Engineer: The target is an Escherichia adhesin biosynthesis transcription regulatory family protein: MIKMSSPRYIEKELFWFVIDISNIRSEKVIYALHDHLVEGDTRMDVCDKYKVNPGYLSIKLKEFHRLHEKIKTFIHNNFDCQVDVKYVQDFNKY

The starting nanobody, numbered sequentially, is: EVQLQASGGGLVQAGGSLRLSCAASGRISPLNSFAWFRQAPGKEREFVTAINWFDGTTSYTDSVKGRFTISRDNAKNTVYLEMNSLKPEDTAVYYCATGRIFSLLLLRLEEKYDYWGQGTQVTVSS

Co-folded model of the target and the binder:
């Protein structure tokens, strides 16, 4: 359950792949998502830094995570890769 | 609209060097990578190299690694391709292109690039 864990860090290349397949287009929102998800900055800090509305960022963060989960599910189901939730919880869920 | 102007091609002997330039006009912020593609006579256009405008990350096709270097000058909105140790098989029309692509996996796909320059001829003699 994501709500009980530390902020998730996502590997940079995976972050960009999810952005590339998304409808997220705003430069400021993309910068904020990058610094939050890749660099680990707090949502408050990235909203202040990039002048992004926190509610809007929350919507786009949900969109990002939905796509990310679809990619993980697709990979798990189709490539016989074992992405153990315990194994990845040390680095946040992906 | 983004417009691209590629320049710097020419005739050079094998082992020589050239620097290509791709000057961009218009707003770049929603367009996140620049790439060089090349097309030799009778061949399909192929990926050469790309640079992610956001973080400067680069990708190269294997045949040019160690010989070609892509770089950027944000102040001039210009991307460069330094080509060293040129070989006759590098002979092609070189095109610069830009589009909203960030990931290294997708940078090689020419259909992802929305804007293309006219191309500049590079000819490498034996």
């Amino acid at each position: 359950m994501i709500k009980m864990s530390s902020p998730r860090y996502i590997e940079k290349e995976l972050f960009w792949f999810v952005i590339d397949i998304s409808n997220i287009r705003s430069e400021k929102v993309i910068y904020a998502l990058h610094d939050h998800l890749v660099e680990g900055d707090t949502r408050m800090d990235v909203c202040d830094k990039y002048k992004v509305n926190p509610g809007y960022l929350s919507i786009k963060l949900k969109e990002f995570h939905r796509l990310h989960e679809k990619i993980k599910t697709f990979i798990h189901n189709n490539f016989d890769c074992q992405v153990d939730v315990k194994y990845v919880q040390d680095f946040n869920k992906y | 609209e983004v417009q691209l102007q590629a320049s710097g091609g020419g005739l050079v002997q094998a082992g020589g060097s050239l620097r290509l330039s791709c000057a961009a006009s218009g707003r770049i912020s929603p367009l996140n990578s620049f790439a060089w593609f090349r097309q030799a006579p009778g061949k399909e256009r192929e990926f050469v190299t790309a640079i992610n405008w956001f973080d400067g990350t680069t990708s190269y096709t294997d045949s040019v690694k160690g010989r070609f270097t892509i770089s950027r000058d944000n102040a001039k909105n210009t991307v460069y391709l330094e080509m060293n140790s040129l070989k006759p098989e590098d002979t092609a029309v070189y095109y610069c292109a830009t589009g909203r692509i960030f990931s290294l996996l997708l940078l090689r796909l020419e259909e992802k690039y929305d804007y293309w320059g006219q191309g500049t001829q590079v000819t490498v003699s034996s």

Analyst: All structures and outcomes here are computed predictions, and real binding may differ.

Engineer: Does Ser103His, in the binder's CDR3, enhance binding?

Analyst: No, it reduces predicted binding. Ser103 sits against target Trp16 and Phe17 and hydrogen-bonds to Asp20. Histidine may be too bulky in these surroundings, but the variant has no reliable placement to confirm that.

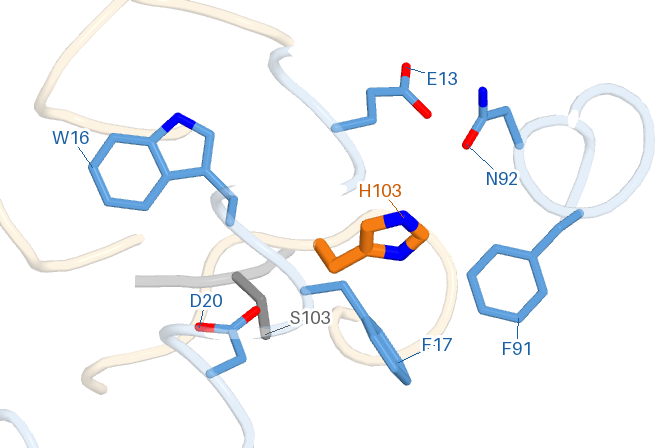
Ser103His near target Trp16, Phe17 and Asp20, with the old side chain gray, the new one orange and target residues blue. Each close-up shows one of several predicted models, with close polar atoms joined by dashes; some don't hold up in repeat predictions, and the text doesn't count them.

Engineer: Say what Phe54Ser, Leu104Ser and Leu105Phe do to the interaction.

Analyst: They loosen it in the prediction. Phe54, in CDR2, lies against target Trp16, Tyr31 and His34, while the CDR3 leucines meet Glu13 and Phe17. The serines give up hydrophobic surface, a plausible cost, though the new arrangement is uncertain.

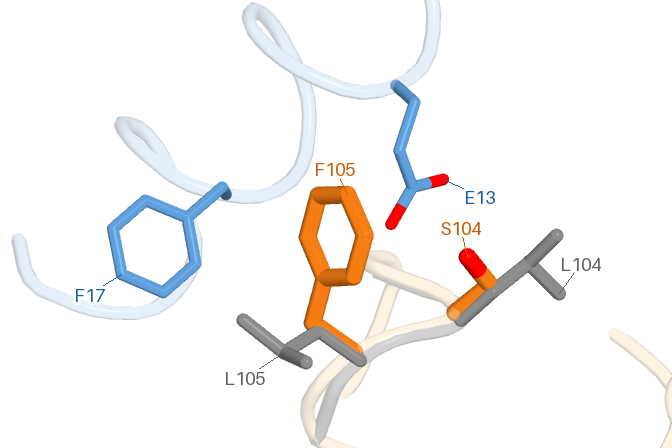
Leu104Ser and Leu105Phe, overlaid on the earlier pose, near target Glu13 and Phe17.

Engineer: Is binding better after Phe54Asn, Arg100Tyr, Leu106Pro and Leu107Tyr, or not?

Analyst: It's predicted to be far worse. Arg100 hydrogen-bonds to the target backbone at Ile19 and Ile24, and Leu106 covers Phe17 and Asp20; Leu107 has no lasting contact. Tyrosine cannot copy arginine's bonding and proline restricts the loop, but without a dependable pose no single edit can be blamed.

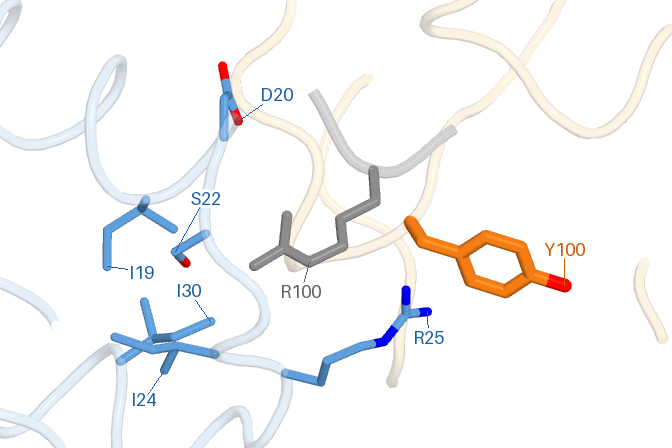
Arg100Tyr, overlaid on the earlier pose, near target Ile19, Ile24 and Arg25.

Engineer: With Asp55Gly, Gly56Tyr, Phe102Gly and Leu106Phe, would you call the binder stronger or weaker?

Analyst: Much weaker, as modelled, with no settled pose. Glycines replace both Asp55, which forms a salt bridge with target Lys12, and Phe102, which nestles among Trp16, Ile19, Asp20 and Ile30. Emptying that largely hydrophobic site is a likely contributor.

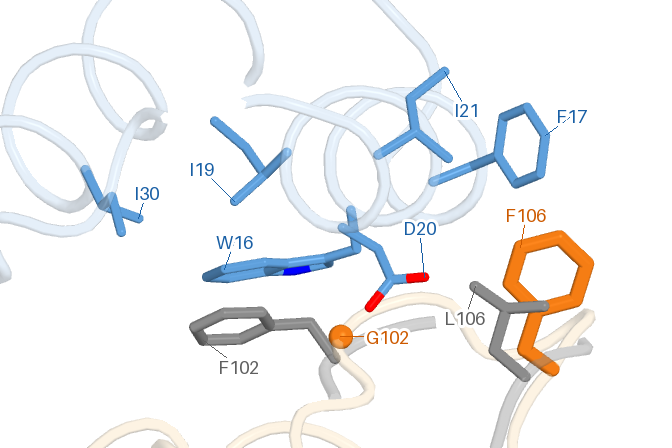
Phe102Gly and Leu106Phe near target Trp16, Phe17, Ile19 and Ile30.

Engineer: Does the variant with Asn52Tyr, Phe54Leu, Phe102His and Leu106Asn enhance binding?

Analyst: No, predicted binding falls sharply, and its placement is unclear. Asn52 has no steady partner, but the other edits shrink or add polarity to side chains covering target Trp16 and Phe17, which probably prefer broad nonpolar neighbours.

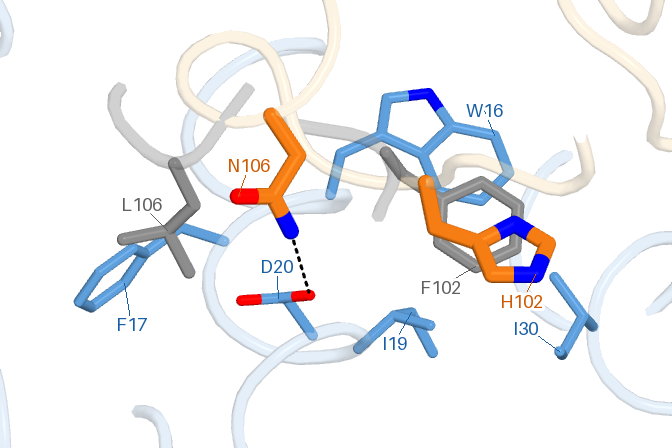
Phe102His and Leu106Asn near target Trp16, Phe17 and Asp20.

Engineer: What do Arg100His, Leu104Ala and Leu106Val do to the interaction?

Analyst: They're expected to loosen it. Each side chain gets shorter, so reach toward target Ile19, Glu13 and Phe17 may suffer. The pose is too uncertain to say which matters.

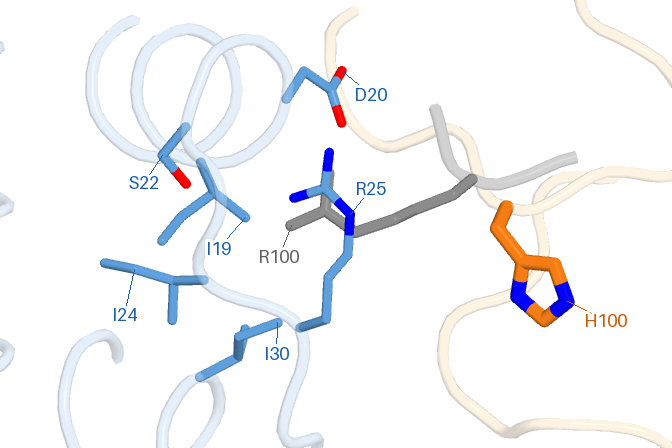
Arg100His near target Ile19, Ile24 and Arg25.

Engineer: Is binding better after Asp55Asn, or not?

Analyst: Far better in the prediction, and this becomes the working design. Position 55 trades its salt bridge with target Lys12 for contact with Trp16. Binder Arg100 also moves its hydrogen bonding from the target backbone at Ile19 and Ile24 to that of Arg25. I infer that a neutral residue settles more easily beside the tryptophan ring.

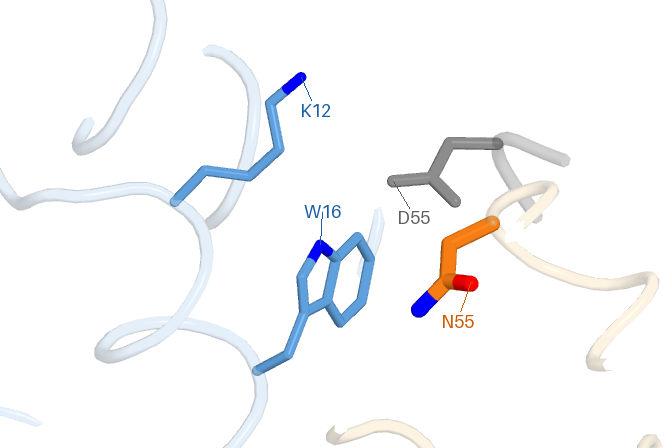
Asp55Asn near target Lys12 and Trp16.

Engineer: Would Phe54Tyr, Asn55Ser and Ser103His make a stronger or weaker binder?

Analyst: Much weaker, by prediction. In the working design, Phe54 touches target Trp16, Glu27, Ile30 and Tyr31, and its backbone hydrogen-bonds to Tyr31. All the edited positions border Trp16, but the variant cannot be placed reliably, leaving the cause open.

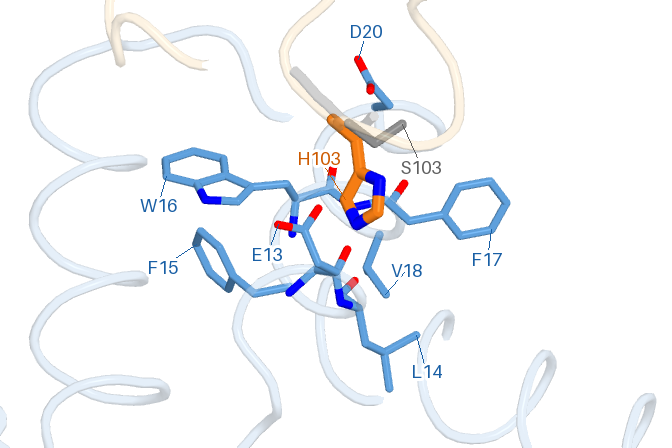
Ser103His, overlaid on the earlier pose, near target Trp16, Phe17 and Asp20.

Engineer: Does Asn55Ser alone enhance binding?

Analyst: No, it greatly reduces predicted binding. Asn55 rests against target Trp16, and the shorter serine yields no trustworthy pose. Neutrality alone is apparently not enough in this setting.

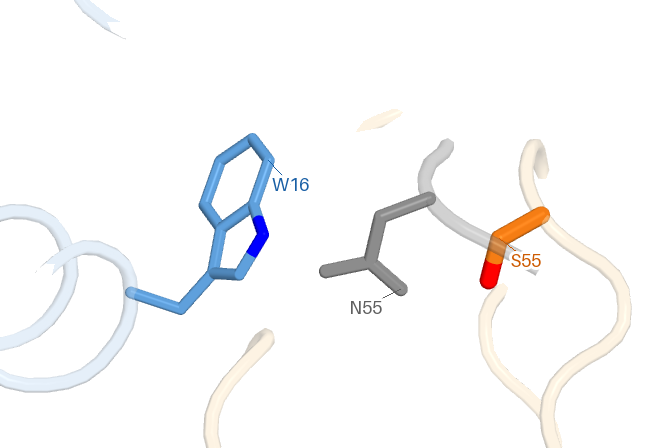
Asn55Ser beside target Trp16.

Engineer: Say what Phe54Ser, Phe102Val, Ser103Thr and Leu105Ile do.

Analyst: They loosen the modelled interaction greatly. The binder shifts, and Ser54 and Ile105 have no steady contacts. Val102 keeps target Trp16 and the backbone bond to Asp20 but loses Ile19 and Ile30. Thr103 still bonds to Asp20, and CDR1 gains contacts with target Glu27 and Trp16, yet these seem unable to replace the aromatic rings.

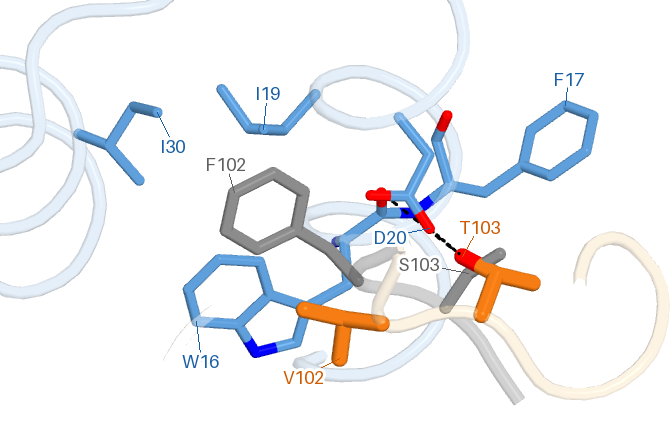
Ser103Thr and Phe102Val near target Trp16, Phe17, Ile19 and Asp20.

Engineer: Is binding better after Phe102Tyr, Ser103Pro and Leu106Tyr?

Analyst: No, it's computed to be far worse, with no clear pose. Proline removes the hydroxyl and backbone NH available for bonding to target Asp20, while Tyr102 brings a polar group toward Ile19 and Ile30. Either could hurt.

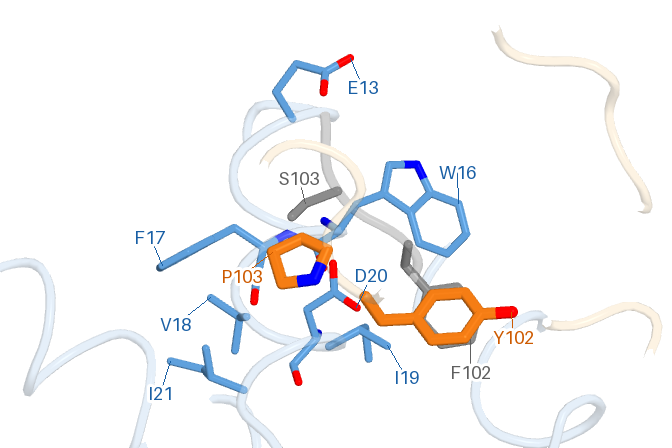
Phe102Tyr and Ser103Pro, overlaid on the earlier pose, near target Trp16, Ile19 and Asp20.

Engineer: Stronger or weaker with Phe54Asn, Asn55Asp and Thr57Ser?

Analyst: Much weaker, the prediction says. Thr57 has no regular partner, but the other edits remove a ring and restore a charge beside target Trp16. Both are plausible costs, although the placement is unresolved.

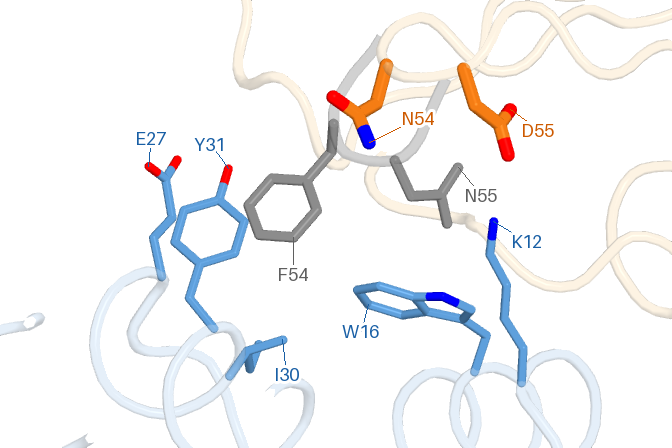
Phe54Asn and Asn55Asp near target Lys12, Trp16 and Tyr31.

Engineer: Does Ser103His alone enhance binding now that Asn55 is present?

Analyst: No, predicted binding drops steeply. Serine's hydroxyl bond to target Asp20 is given up, and no convincing pose emerges. Asn55 evidently doesn't suffice to accommodate histidine.

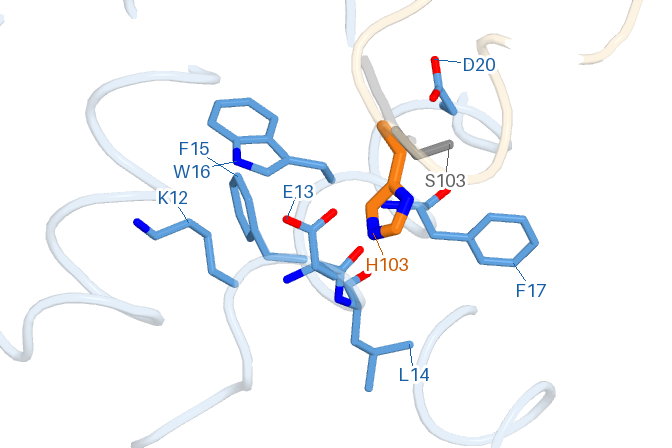
Ser103His, overlaid on the earlier pose, near target Glu13, Phe17 and Asp20.

Engineer: What does Phe54Leu do to the interaction?

Analyst: It loosens it, as modelled. Leucine holds none of the ring's contacts with target Trp16, Glu27, Ile30 and Tyr31. Binder Asn55 also leaves Trp16, and Phe102 loses packing against Ile19 and Asp20. Despite new CDR1 contacts, hydrophobicity without a flat ring seems insufficient.

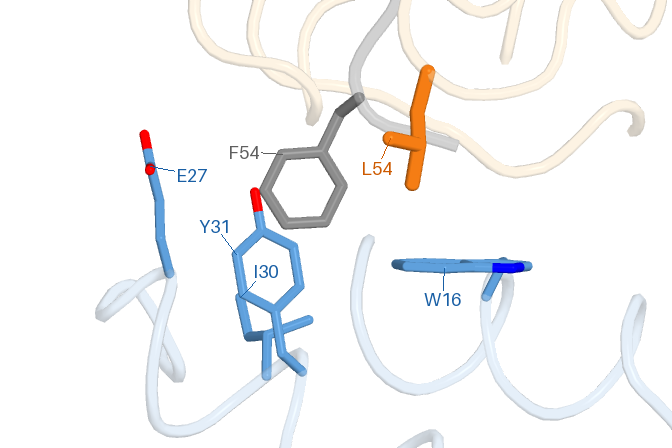
Phe54Leu near target Trp16, Glu27, Ile30 and Tyr31.

Engineer: Is binding better after Phe54Ser alone, or not?

Analyst: It's predicted to be far worse. The same contacts come and go as with leucine, so they don't explain the larger drop. Serine's small size and polarity may.

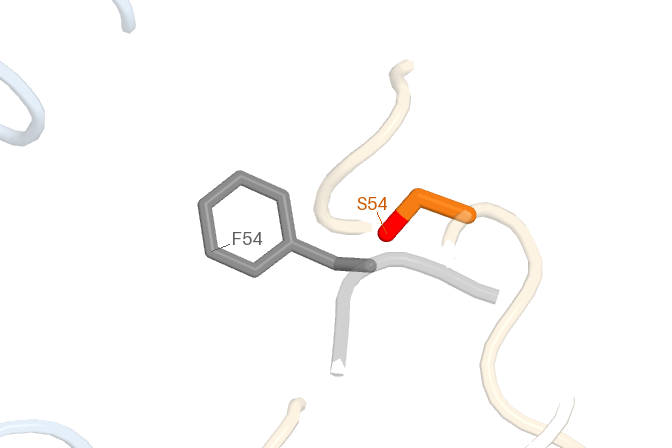
Phe54Ser, with the old binder overlaid on the new pose and no target residue close enough to draw.

Engineer: Would Asn55Ser, Ser103His, Leu104Ala and Leu106Phe give a stronger or weaker binder?

Analyst: Stronger in the prediction, and the working design takes all four. Ser55 keeps target Trp16. His103 hydrogen-bonds to Glu13, touches Phe17 and retains the backbone bond to Asp20. Ala104 lets go of Glu13, while Phe106 covers Phe17 and Asp20 and extends to Ile21. Binder Leu31 gains target Glu27 and Ile30 as Phe54 releases them, and binder Ser29 bonds to Glu27.

Ser55 and His103 each hurt alone, so their surroundings matter. Perhaps the smaller Ala104 lets histidine reach Glu13, but this step cannot separate the contributions.

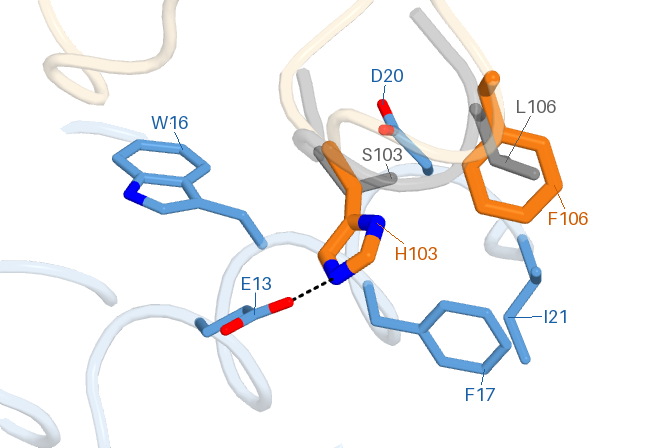
Ser103His and Leu106Phe near target Glu13, Phe17, Asp20 and Ile21.

Engineer: Does the variant with Arg27Gly, Phe54Tyr and Thr57Ser enhance binding?

Analyst: Yes, it enhances predicted binding, and these edits carry forward. Tyr54 preserves the aromatic contact with target Trp16 and Tyr31, and binder Arg100 now lies against target Glu27. Binder positions 27 and 57 make no steady contact before or after, so the source of the gain is unclear.

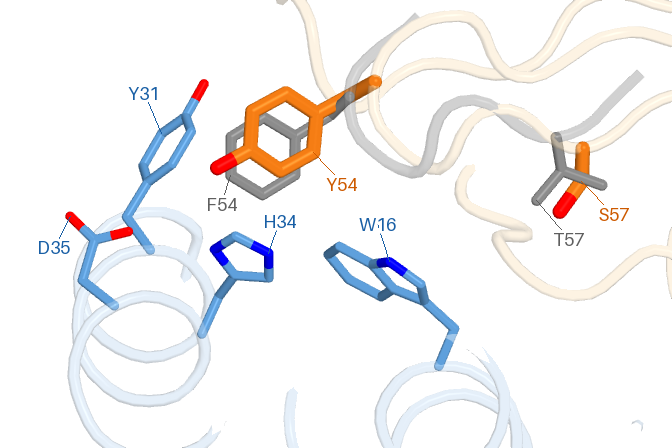
Phe54Tyr and Thr57Ser near target Trp16, Tyr31, His34 and Asp35.

Engineer: Say what Leu31Arg does to the interaction.

Analyst: It's expected to loosen it greatly. Leu31, in the binder's CDR1, fits against target Glu27, Ile30 and Tyr31, whereas arginine keeps no stable contact. Despite the nearby glutamate, this spot appears to suit a nonpolar side chain.

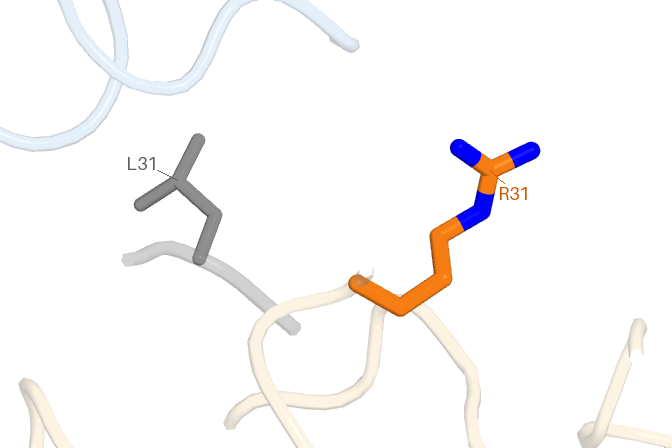
Leu31Arg, with the old binder overlaid on the new pose and no target residue close enough to draw.

Engineer: Which design is best overall?

Analyst: The one carrying Arg27Gly, Phe54Tyr, Asp55Ser, Thr57Ser, Ser103His, Leu104Ala and Leu106Phe. It's predicted to bind far better than the start, with a confidently modelled interface: EVQLQASGGGLVQAGGSLRLSCAASGGISPLNSFAWFRQAPGKEREFVTAINWYSGSTSYTDSVKGRFTISRDNAKNTVYLEMNSLKPEDTAVYYCATGRIFHALFLRLEEKYDYWGQGTQVTVSS

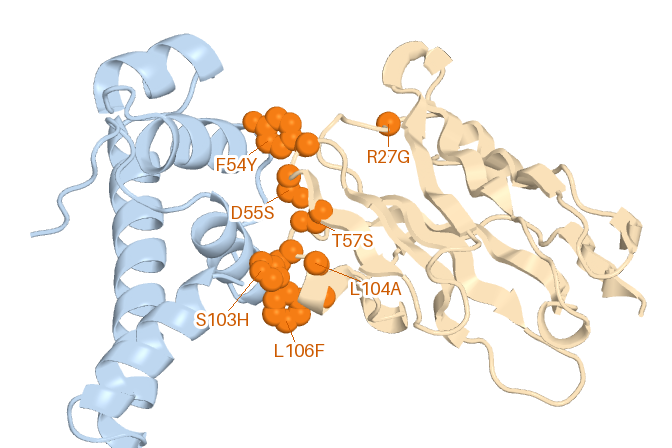
The final complex, with the target pale blue, the binder pale orange and side chains that differ from the start as orange spheres.

Engineer: What does this target want from a binder?

Analyst: The predictions favor hydrophobic cover over its helices: an aromatic ring at binder position 54 against Trp16 and Tyr31, Phe102 among Trp16, Ile19 and Ile30, Leu31 against Ile30 and Tyr31, and Leu105 and Phe106 over Phe17. Support for 102, 105 and 106 comes only from contacts and combined edits.

Polar contacts complete the modelled fit. Binder Ser29 and Arg100 engage target Glu27, the backbone at 102 and 103 bonds to Asp20, and His103 reaches Glu13. Position 55 does best with a neutral residue beside Trp16.

The predictions argue against leucine or serine at 54, arginine at 31 and aspartate at 55, even with its salt bridge. They also warn against adding Ser55 or His103 in isolation, since both are favored only in designs that also carry Ala104 and Phe106.